Designing a minibinder against a Promicromonospora CdiI protein

The target is the CdiI immunity protein domain-containing protein from Promicromonospora.

Target sequence: MTALIAFGSDRVQDDYVNSSWWFDFLERHVEPEAGELRRVLDENVSVIGVNFSTMTAEERTVVADWLADAIGADIAASLLTGQSLEHLTDLREKLVVVASREDQGS

Starting binder sequence: HLSPAERKREEDEKLVKKNFSIVQMIAKLTVHILENQEPDYKESTDFLMRDLRKIYDEVTKVDVSENPELKRTIDELMEIADETYETLEEINN

Predicted complex (target, then binder):
Amino acid sequence: MTALIAFGSDRVQDDYVNSSWWFDFLERHVEPEAGELRRVLDENVSVIGVNFSTMTAEERTVVADWLADAIGADIAASLLTGQSLEHLTDLREKLVVVASREDQGS
Amino acid sequence: HLSPAERKREEDEKLVKKNFSIVQMIAKLTVHILENQEPDYKESTDFLMRDLRKIYDEVTKVDVSENPELKRTIDELMEIADETYETLEEINN
């Protein structure tokens, strides 16, 4: 089964990831979060993926930055679970673009 | 300080926003299943159809009598959900 990271942008192509990795990822990275960040994640991150098109500009930046950092941590720990290093590196790069708001043009 | 009615309205708006986002993702995942012919597609389609039925149940209980913006959002959500559900049924048959 597949989870979706939808960017809502012509500049950044949507990505599809392995659901087993995605479930483990959420358990590793959402479970320890609390406070305002946890509230934002609970509202915007789900077991079927992430949809940036329905978020506010602030939410997009917060969620994309968090995802990029969490994926970077998984890469450093070799927690890939059927995802290639190249795929996760590419996904992280897309998230950095969204976090910097460069996905919305110049 | 929100009244009970204002709190309910705010909760309903958040619930619909979240479900609208999920329905959009289910529609894209459905197209992805069609385009990629995943070997375990029946499990995926059954899961997505179940999620759509839960969304139907949740959003149809929302009172929109004094919230025309929310009604428009639910109507748009339901249109996408109906089309997606029909497509998932076709994939399973």
């Amino acid at each position: 089964m597949t989870a979706l990271i939808a960017f809502g942008s012509d500049r950044v192509q949507d990505d599809y990831v392995n659901s087993s990795w995605w479930f483990d990822f959420l358990e590793r990275h959402v479970e320890p979060e609390a406070g305002e960040l946890r509230r934002v994640l609970d509202e915007n991150v789900s077991v079927i993926g992430v949809n940036f098109s329905t978020m506010t500009a602030e939410e997009r930046t917060v969620v994309a930055d968090w995802l990029a950092d969490a994926i970077g941590a998984d890469i450093a720990a070799s927690l890939l679970t059927g995802q290639s290093l190249e795929h996760l590196t590419d996904l992280r790069e897309k998230l950095v673009v969204v976090a910097s708001r460069e996905d919305q043009g110049s | 300080h929100l009244s009970p009615a204002e709190r309910k309205r705010e909760e309903d708006e958040k619930l619909v926003k979240k479900n609208f986002s999920i329905v959009q993702m289910i529609a894209k995942l459905t197209v992805h299943i069609l385009e990629n012919q995943e070997p375990d597609y029946k499990e995926s389609t059954d899961f997505l159809m179940r999620d759509l039925r839960k969304i139907y149940d949740e959003v149809t209980k929302v009172d929109v009598s004094e919230n025309p913006e929310l009604k428009r959002t639910i109507d748009e959500l339901m249109e996408i959900a109906d089309e997606t559900y029909e497509t998932l049924e076709e994939i399973n048959n």

Every structure here is modelled, and every verdict on binding is a prediction drawn from a modelled interface, with nothing measured.

Problem: Suppose the starting binder carries Leu29→Val and Phe47→Tyr. Is it predicted to become a poorer binder?

Solution: Yes, a poorer one. In the binder's first helix, Leu29 rests against target Thr2, Leu4 and Tyr16, whereas the shorter valine meets Leu4 and Ile48. In its second helix, Phe47 touches target Met1 and Ile48, but the more polar tyrosine keeps only Met1. Binder Ser21 also loses its backbone hydrogen bond to target Asn51. Either replacement could be responsible, and the starting design remains the running best.

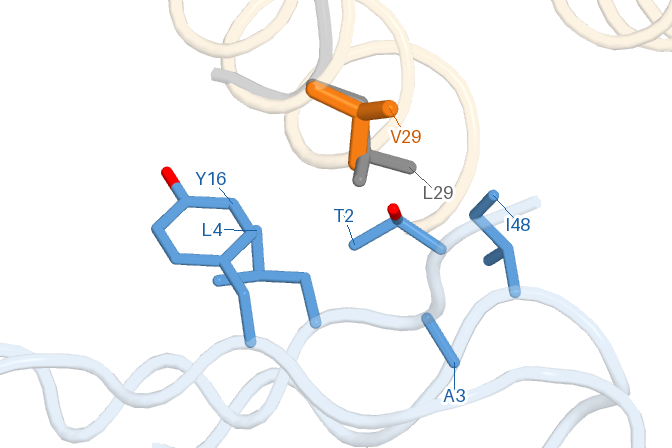
Leu29→Val is shown with the old side chain in gray, the new one in orange, and target residues including Thr2, Leu4, Tyr16 and Ile48 in blue. Here and below, any dashes link polar atoms that lie close in one sampled model; the description keeps to bonds found in a majority of the models.

Problem: Might you tell me whether Ser21→Leu is expected to make this a weaker binder?

Solution: Yes, a far weaker one in the model. Binder Ser21, in the first helix, hydrogen-bonds to target Asn51 and Thr54. Leucine keeps the backbone bond to Asn51 and leans on target Ser53 and Thr54, but has no hydroxyl to offer. Binder Gln24 loses its bond to Asn51 too. Greasy contact seems a poor substitute at this polar spot.

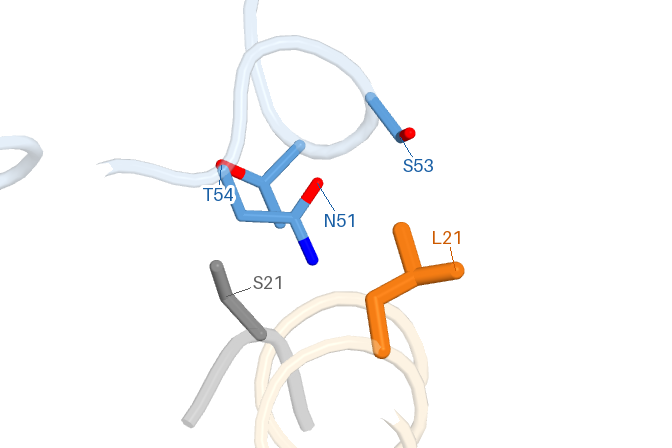
Ser21→Leu is shown beside target Asn51, Ser53 and Thr54.

Problem: Assuming the Ser21→Thr candidate is built, is it predicted to beat the running best?

Solution: Probably not; it should fall far short. Threonine has a hydroxyl, yet it merely touches target Asn51 and makes none of serine's hydrogen bonds. Binder Phe47 also parts from target Ile48. The extra methyl group may prevent the hydroxyl from lining up with its partners.

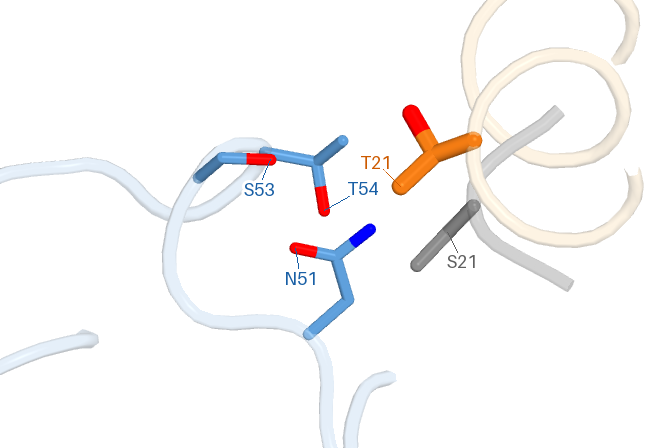
Ser21→Thr appears with target Asn51, Ser53 and Thr54.

Problem: Is predicted binding gained or reduced with Lys17→Ser and Leu29→Ile?

Solution: Reduced. Binder Lys17, in the first helix, forms a salt bridge with target Glu59 that a short, neutral serine cannot make. Isoleucine at 29 retains target Leu4 but misses Thr2 and Tyr16. Binder Ser44 gains a hydrogen bond to the backbone of target Met1, while binder Ser21 loses its hold on target Thr54 and its backbone bond to Asn51. We cannot divide the cost between the replacements.

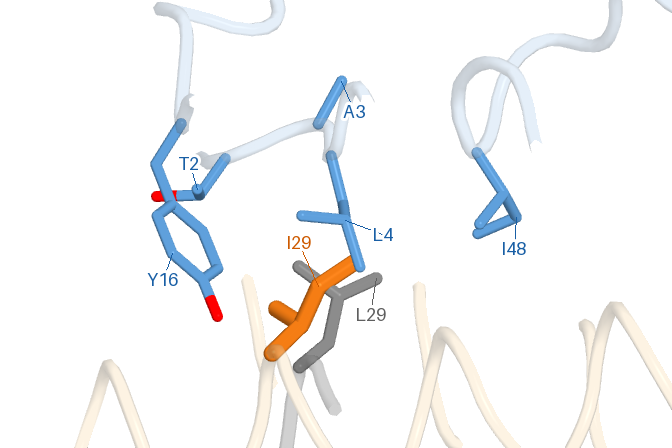
Leu29→Ile is drawn near target Thr2, Leu4, Tyr16 and Ile48.

Problem: Could you let me know whether Ser21→His is likely to hurt the modelled interaction?

Solution: Yes, it likely hurts it badly. The model finds no reliable placement for this candidate, so there are no new contacts to read. A bulky ring plausibly fits poorly where serine nestles against target Asn51 and Thr54.

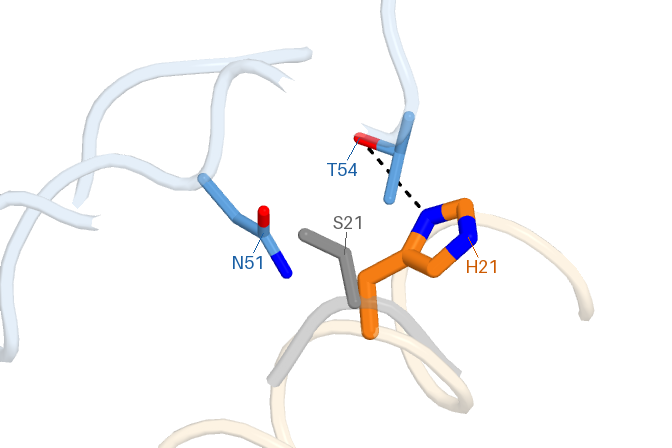
Ser21→His is shown with target Asn51 and Thr54.

Problem: Gain, loss or no change in predicted binding from Ser21→Gln and His32→Tyr?

Solution: Loss, and a large one. Binder His32, farther along the first helix, normally lies against target Tyr16, but how this candidate docks is uncertain. The earlier results at position 21 make the longer glutamine a suspect, although tyrosine may contribute.

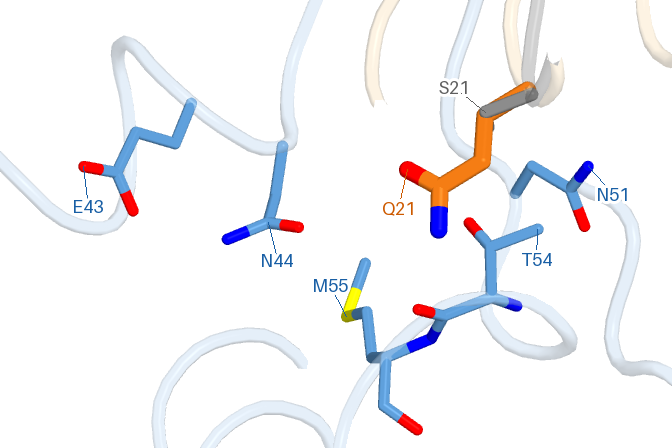
Ser21→Gln is laid onto the earlier design's pose, near target Glu43, Asn44, Asn51, Thr54 and Met55.

Problem: Suppose Ile22→Leu is present. Does the model make this a poorer binder?

Solution: No, about as good as before. Either side chain at this first-helix position meets target Ile48. The two are equal in size and similarly hydrophobic, so their different branching appears to matter little here. Isoleucine stays.

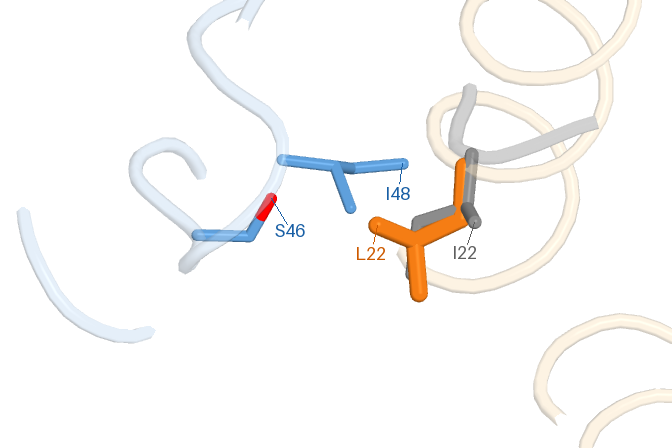
Ile22→Leu appears beside target Ser46 and Ile48.

Problem: I wonder, does His32→Trp weaken predicted binding?

Solution: Not weaker, just equivalent. Tryptophan preserves the contact with target Tyr16, and its larger ring also reaches target Thr2. There seems to be room for it, but the added contact brings no evident benefit, and histidine stays.

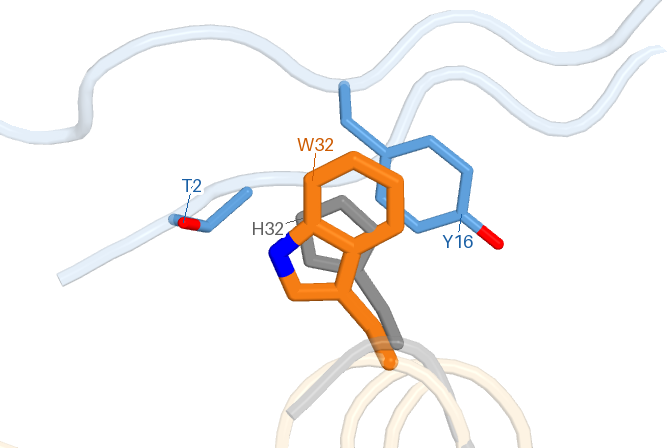
His32→Trp is shown with target Thr2 and Tyr16.

Problem: Assuming a candidate has Lys17→Gln and Ser44→Thr, is it expected to bind better than the running best?

Solution: Probably not; it falls far short in the model. On the binder's second helix, threonine sits against target Met1, which Ser44 only grazes. Neutral glutamine, however, gives up the salt bridge to target Glu59. Binder Lys14 also loses its bridge to target Glu43, binder Lys18 its bond to the backbone of target Asp42, and binder Ser21 its backbone bond to target Asn51. This loosened polar network may explain the drop, though neither replacement is tested alone.

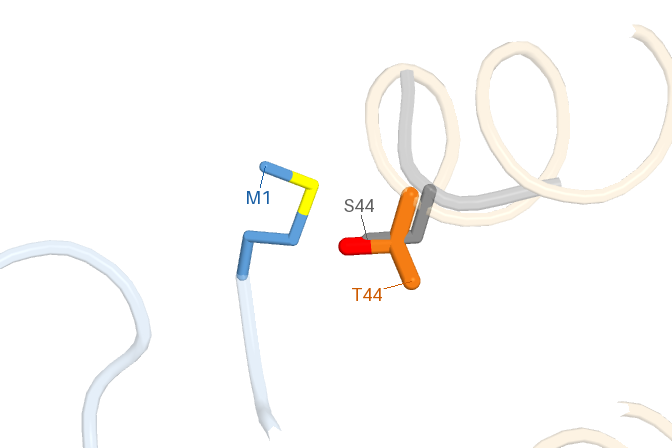
Ser44→Thr is drawn next to target Met1.

Problem: Is modelled binding gained or reduced with Met25→Leu?

Solution: Gained. Midway along the binder's first helix, both residues lie against target Leu4, Ile48, Gly49, Val50 and Asn51. Binder Lys18 now touches target Glu43 and binder Ile22 reaches target Ser46, although binder Ser21 gives up a hydrogen bond to Asn51. Leucine is less flexible than methionine and may settle more neatly on this largely hydrophobic patch. This candidate becomes the running best.

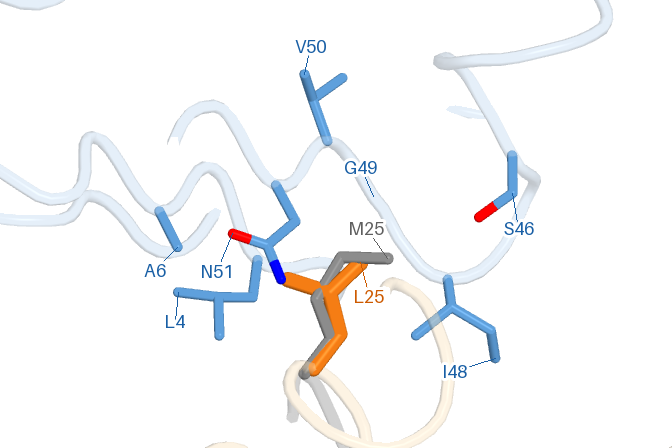
Met25→Leu is shown among target Leu4, Ile48, Gly49, Val50 and Asn51.

Problem: Can you say whether Ile80→Arg is likely to hurt the computed interaction?

Solution: No, it probably stays the same. Position 80 is in the binder's third helix, where neither residue makes lasting contact with the target, so the new charge has no apparent partner there. Binder Ser21 regains its hydrogen bond to target Asn51 without clear benefit. Arginine is not kept.

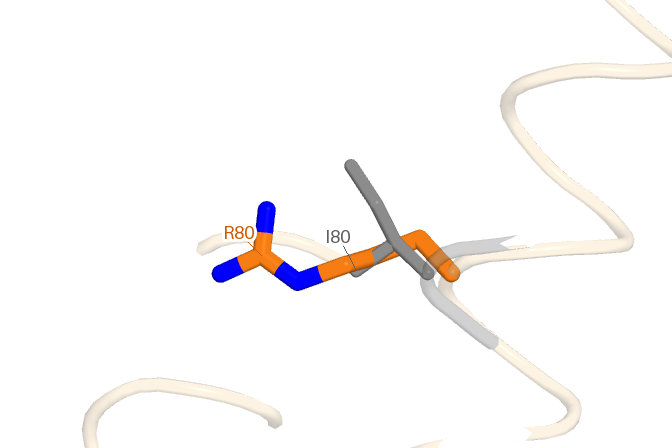
Ile80→Arg is shown with no target residue close enough to draw.

Problem: Gain, loss or no change in modelled binding from Leu25→Ile and Leu48→Lys?

Solution: No change. Isoleucine covers the same target patch as leucine. In the second helix, binder Leu48 only brushes target Ile48, and lysine finds no steady partner. Elsewhere, binder Gln24 bonds to target Ser53 and binder Ile26 meets target Ile48, while binder Lys18, Ile22 and Phe47 shed some packing. These exchanges may cancel, and the running best stands.

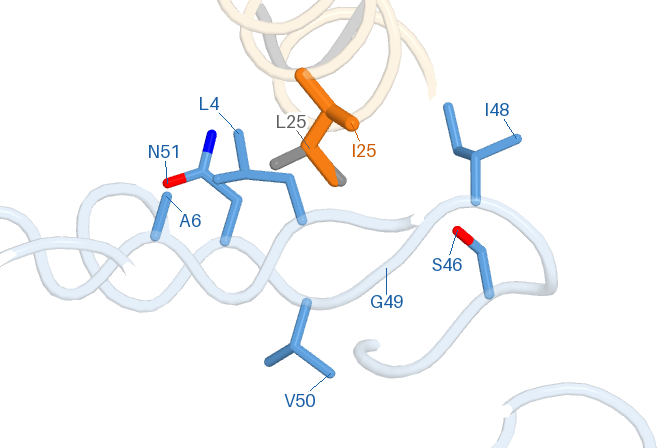
Leu25→Ile appears among target Leu4, Ile48, Gly49, Val50 and Asn51.

Problem: Suppose Leu25→Tyr and Ser44→Ile are present. Do we expect a poorer binder?

Solution: Yes, a much poorer one is predicted. Tyrosine reaches target Ala6 and hydrogen-bonds to the backbones of target Leu4, Ile48 and Val50, while binder position 44 touches target Met1 either way. But the binder shifts, and its Lys14 and Lys17 lose their salt bridges to target Glu43 and Glu59. Accommodating the ring may cost more than its new bonds return, though isoleucine's share is unknown.

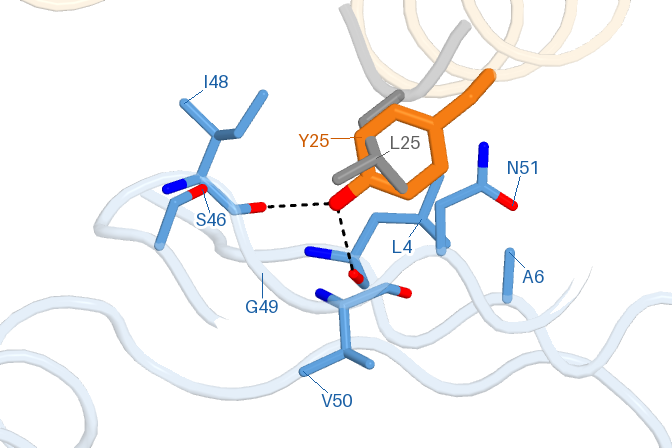
Leu25→Tyr is drawn with target Leu4, Ala6, Ile48, Val50 and Asn51.

Problem: Might you tell me if Ser21→Asp with Ile22→Val makes a weaker binder in the model?

Solution: Yes, a weaker one. Aspartate, short and polar, preserves the backbone bond to target Asn51 and the hydrogen bond to Thr54. The smaller valine keeps target Ile48 but loses Ser46. Binder Lys17 trades its bridge with target Glu59 for a bond to Thr54, perhaps drawn by the new negative charge a helical turn away. Either replacement may contribute, and neither is kept.

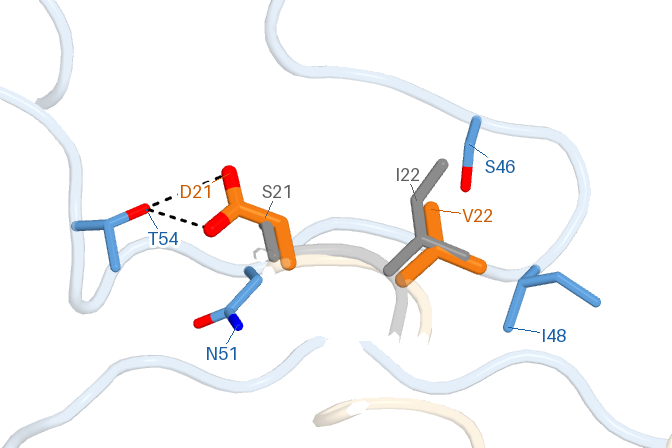
Ser21→Asp and Ile22→Val are shown with target Ser46, Ile48, Asn51 and Thr54.

Problem: Assuming Leu25→Phe is made alone, is it predicted to beat the running best?

Solution: Probably not; it should trail by a wide margin. Phenylalanine keeps all of leucine's partners and adds target Ala6, yet the salt bridges of binder Lys14 and Lys17 vanish, as in the tyrosine candidate. Here the ring alone is enough, which suggests that bulk at 25 disturbs the charge pairs farther along the helix.

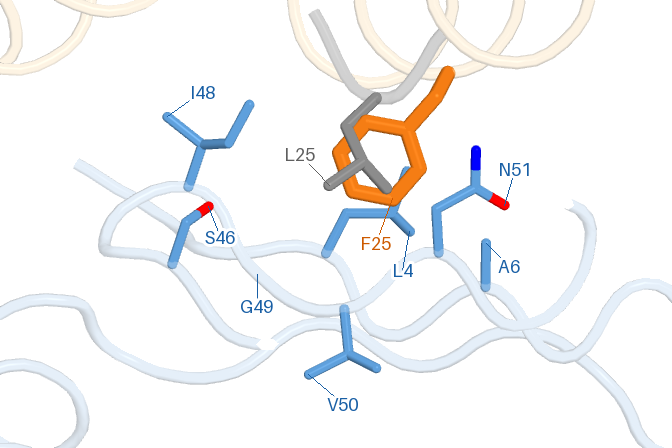
Leu25→Phe appears with target Leu4, Ala6, Ile48, Val50 and Asn51.

Problem: Is computed binding gained or reduced with Val31→Pro and Asp51→Gln?

Solution: Gained. Binder position 31, in the first helix, has no lasting target contact before or after. In the second helix, binder Asp51 grazes target Ile48, and glutamine lightly brushes both Val47 and Ile48. Removing a charge beside these hydrophobic residues could help, but proline usually strains a helix, and such faint contacts do not explain the result. Both replacements join Leu25 in the running best, with neither credited alone.

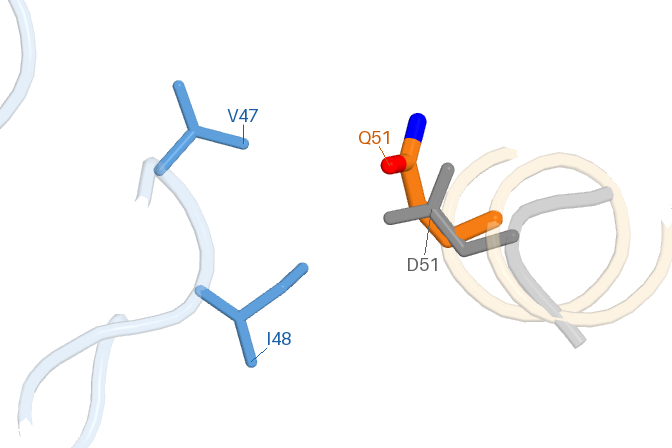
Asp51→Gln is shown beside target Val47 and Ile48.

Problem: Could you tell me whether Leu48→Phe with Asn67→Val is likely to hurt the predicted interaction?

Solution: No, it probably stays the same. Binder Phe48 rests on target Ile48, which leucine only skims, and binder Ile26 joins it there. Binder position 67, in a loop, engages the target with neither residue. The extra packing seems to add little, and neither replacement is kept.

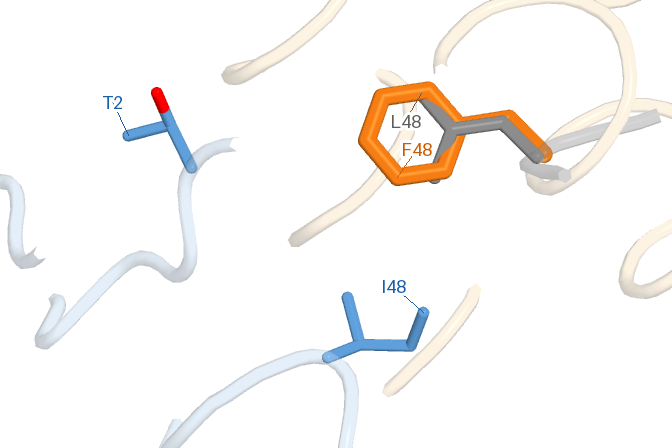
Leu48→Phe is drawn near target Thr2 and Ile48.

Problem: Gain, loss or no change in expected binding from Asn19→Tyr and Leu48→Phe?

Solution: No change. Phenylalanine again meets target Ile48, while binder position 19, although in the first helix, has no steady target partner either way. Target Ile48 may already be adequately covered. The running best stands.

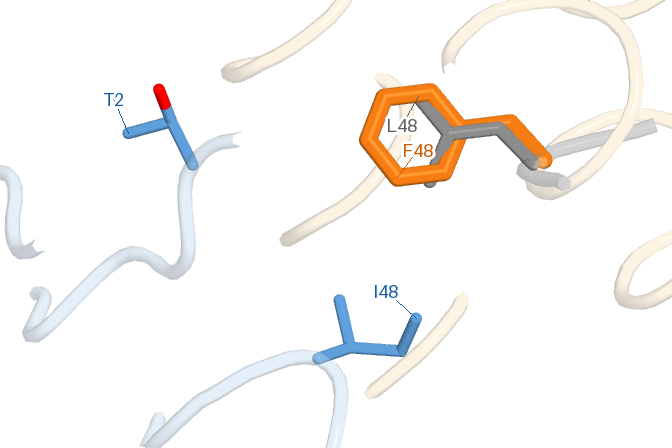
Leu48→Phe appears in this candidate with target Thr2 and Ile48.

Problem: Suppose the binder has Asn67→Val and Thr73→Ile. Is it predicted to bind more poorly?

Solution: No, about as well as before. These replacements make a loop position and a third-helix position more hydrophobic, but neither site holds a contact with the target before or after, which probably explains the even result. Neither is carried forward.

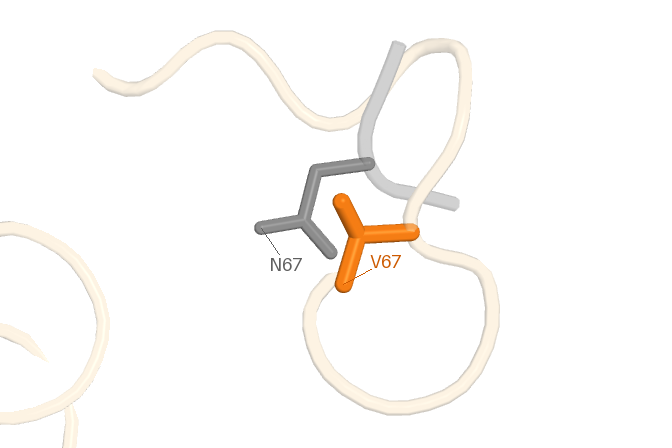
Asn67→Val is shown with no target residue near enough to draw.

The best design overall carries Met25→Leu, Val31→Pro and Asp51→Gln. It is predicted to bind better than the start, and its interface is modelled with confidence.

Final binder sequence: HLSPAERKREEDEKLVKKNFSIVQLIAKLTPHILENQEPDYKESTDFLMRQLRKIYDEVTKVDVSENPELKRTIDELMEIADETYETLEEINN

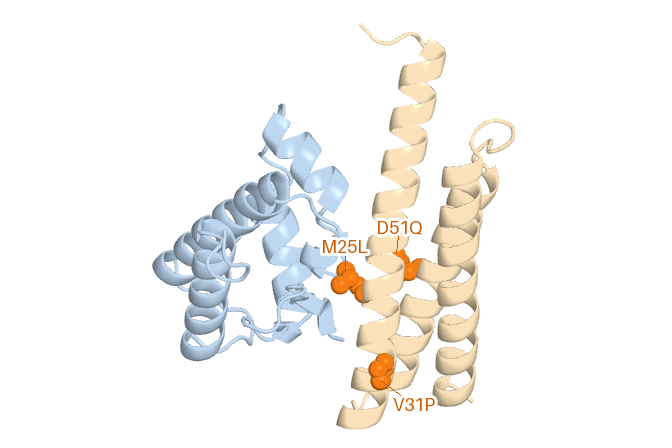
The whole final complex shows the target in pale blue and the binder in pale orange, with side chains that differ from the start as orange spheres.

What, then, does this target want? The predictions favor a first helix with a medium-sized, branched aliphatic residue at 25, facing target Leu4 and the stretch from Ile48 to Asn51. Leucine has the clearest support, and isoleucine appears tolerated. Around it, they favor isoleucine or leucine at binder position 22, and histidine or tryptophan at 32 against target Tyr16. Binder Leu29 and Phe47 seem worth keeping, though they are changed only alongside other residues.

On the polar side, the predictions favor a small serine at binder position 21, against target Asn51 and Thr54, and lysines at 14 and 17, paired with target Glu43 and Glu59. Binder Pro31 and Gln51 are favored as a pair, for unclear reasons. Extra bulk at binder 32 or 48 offers no predicted gain. The things to avoid are aromatic rings at 25, larger side chains at 21, and new contacts that come at the expense of the salt bridges.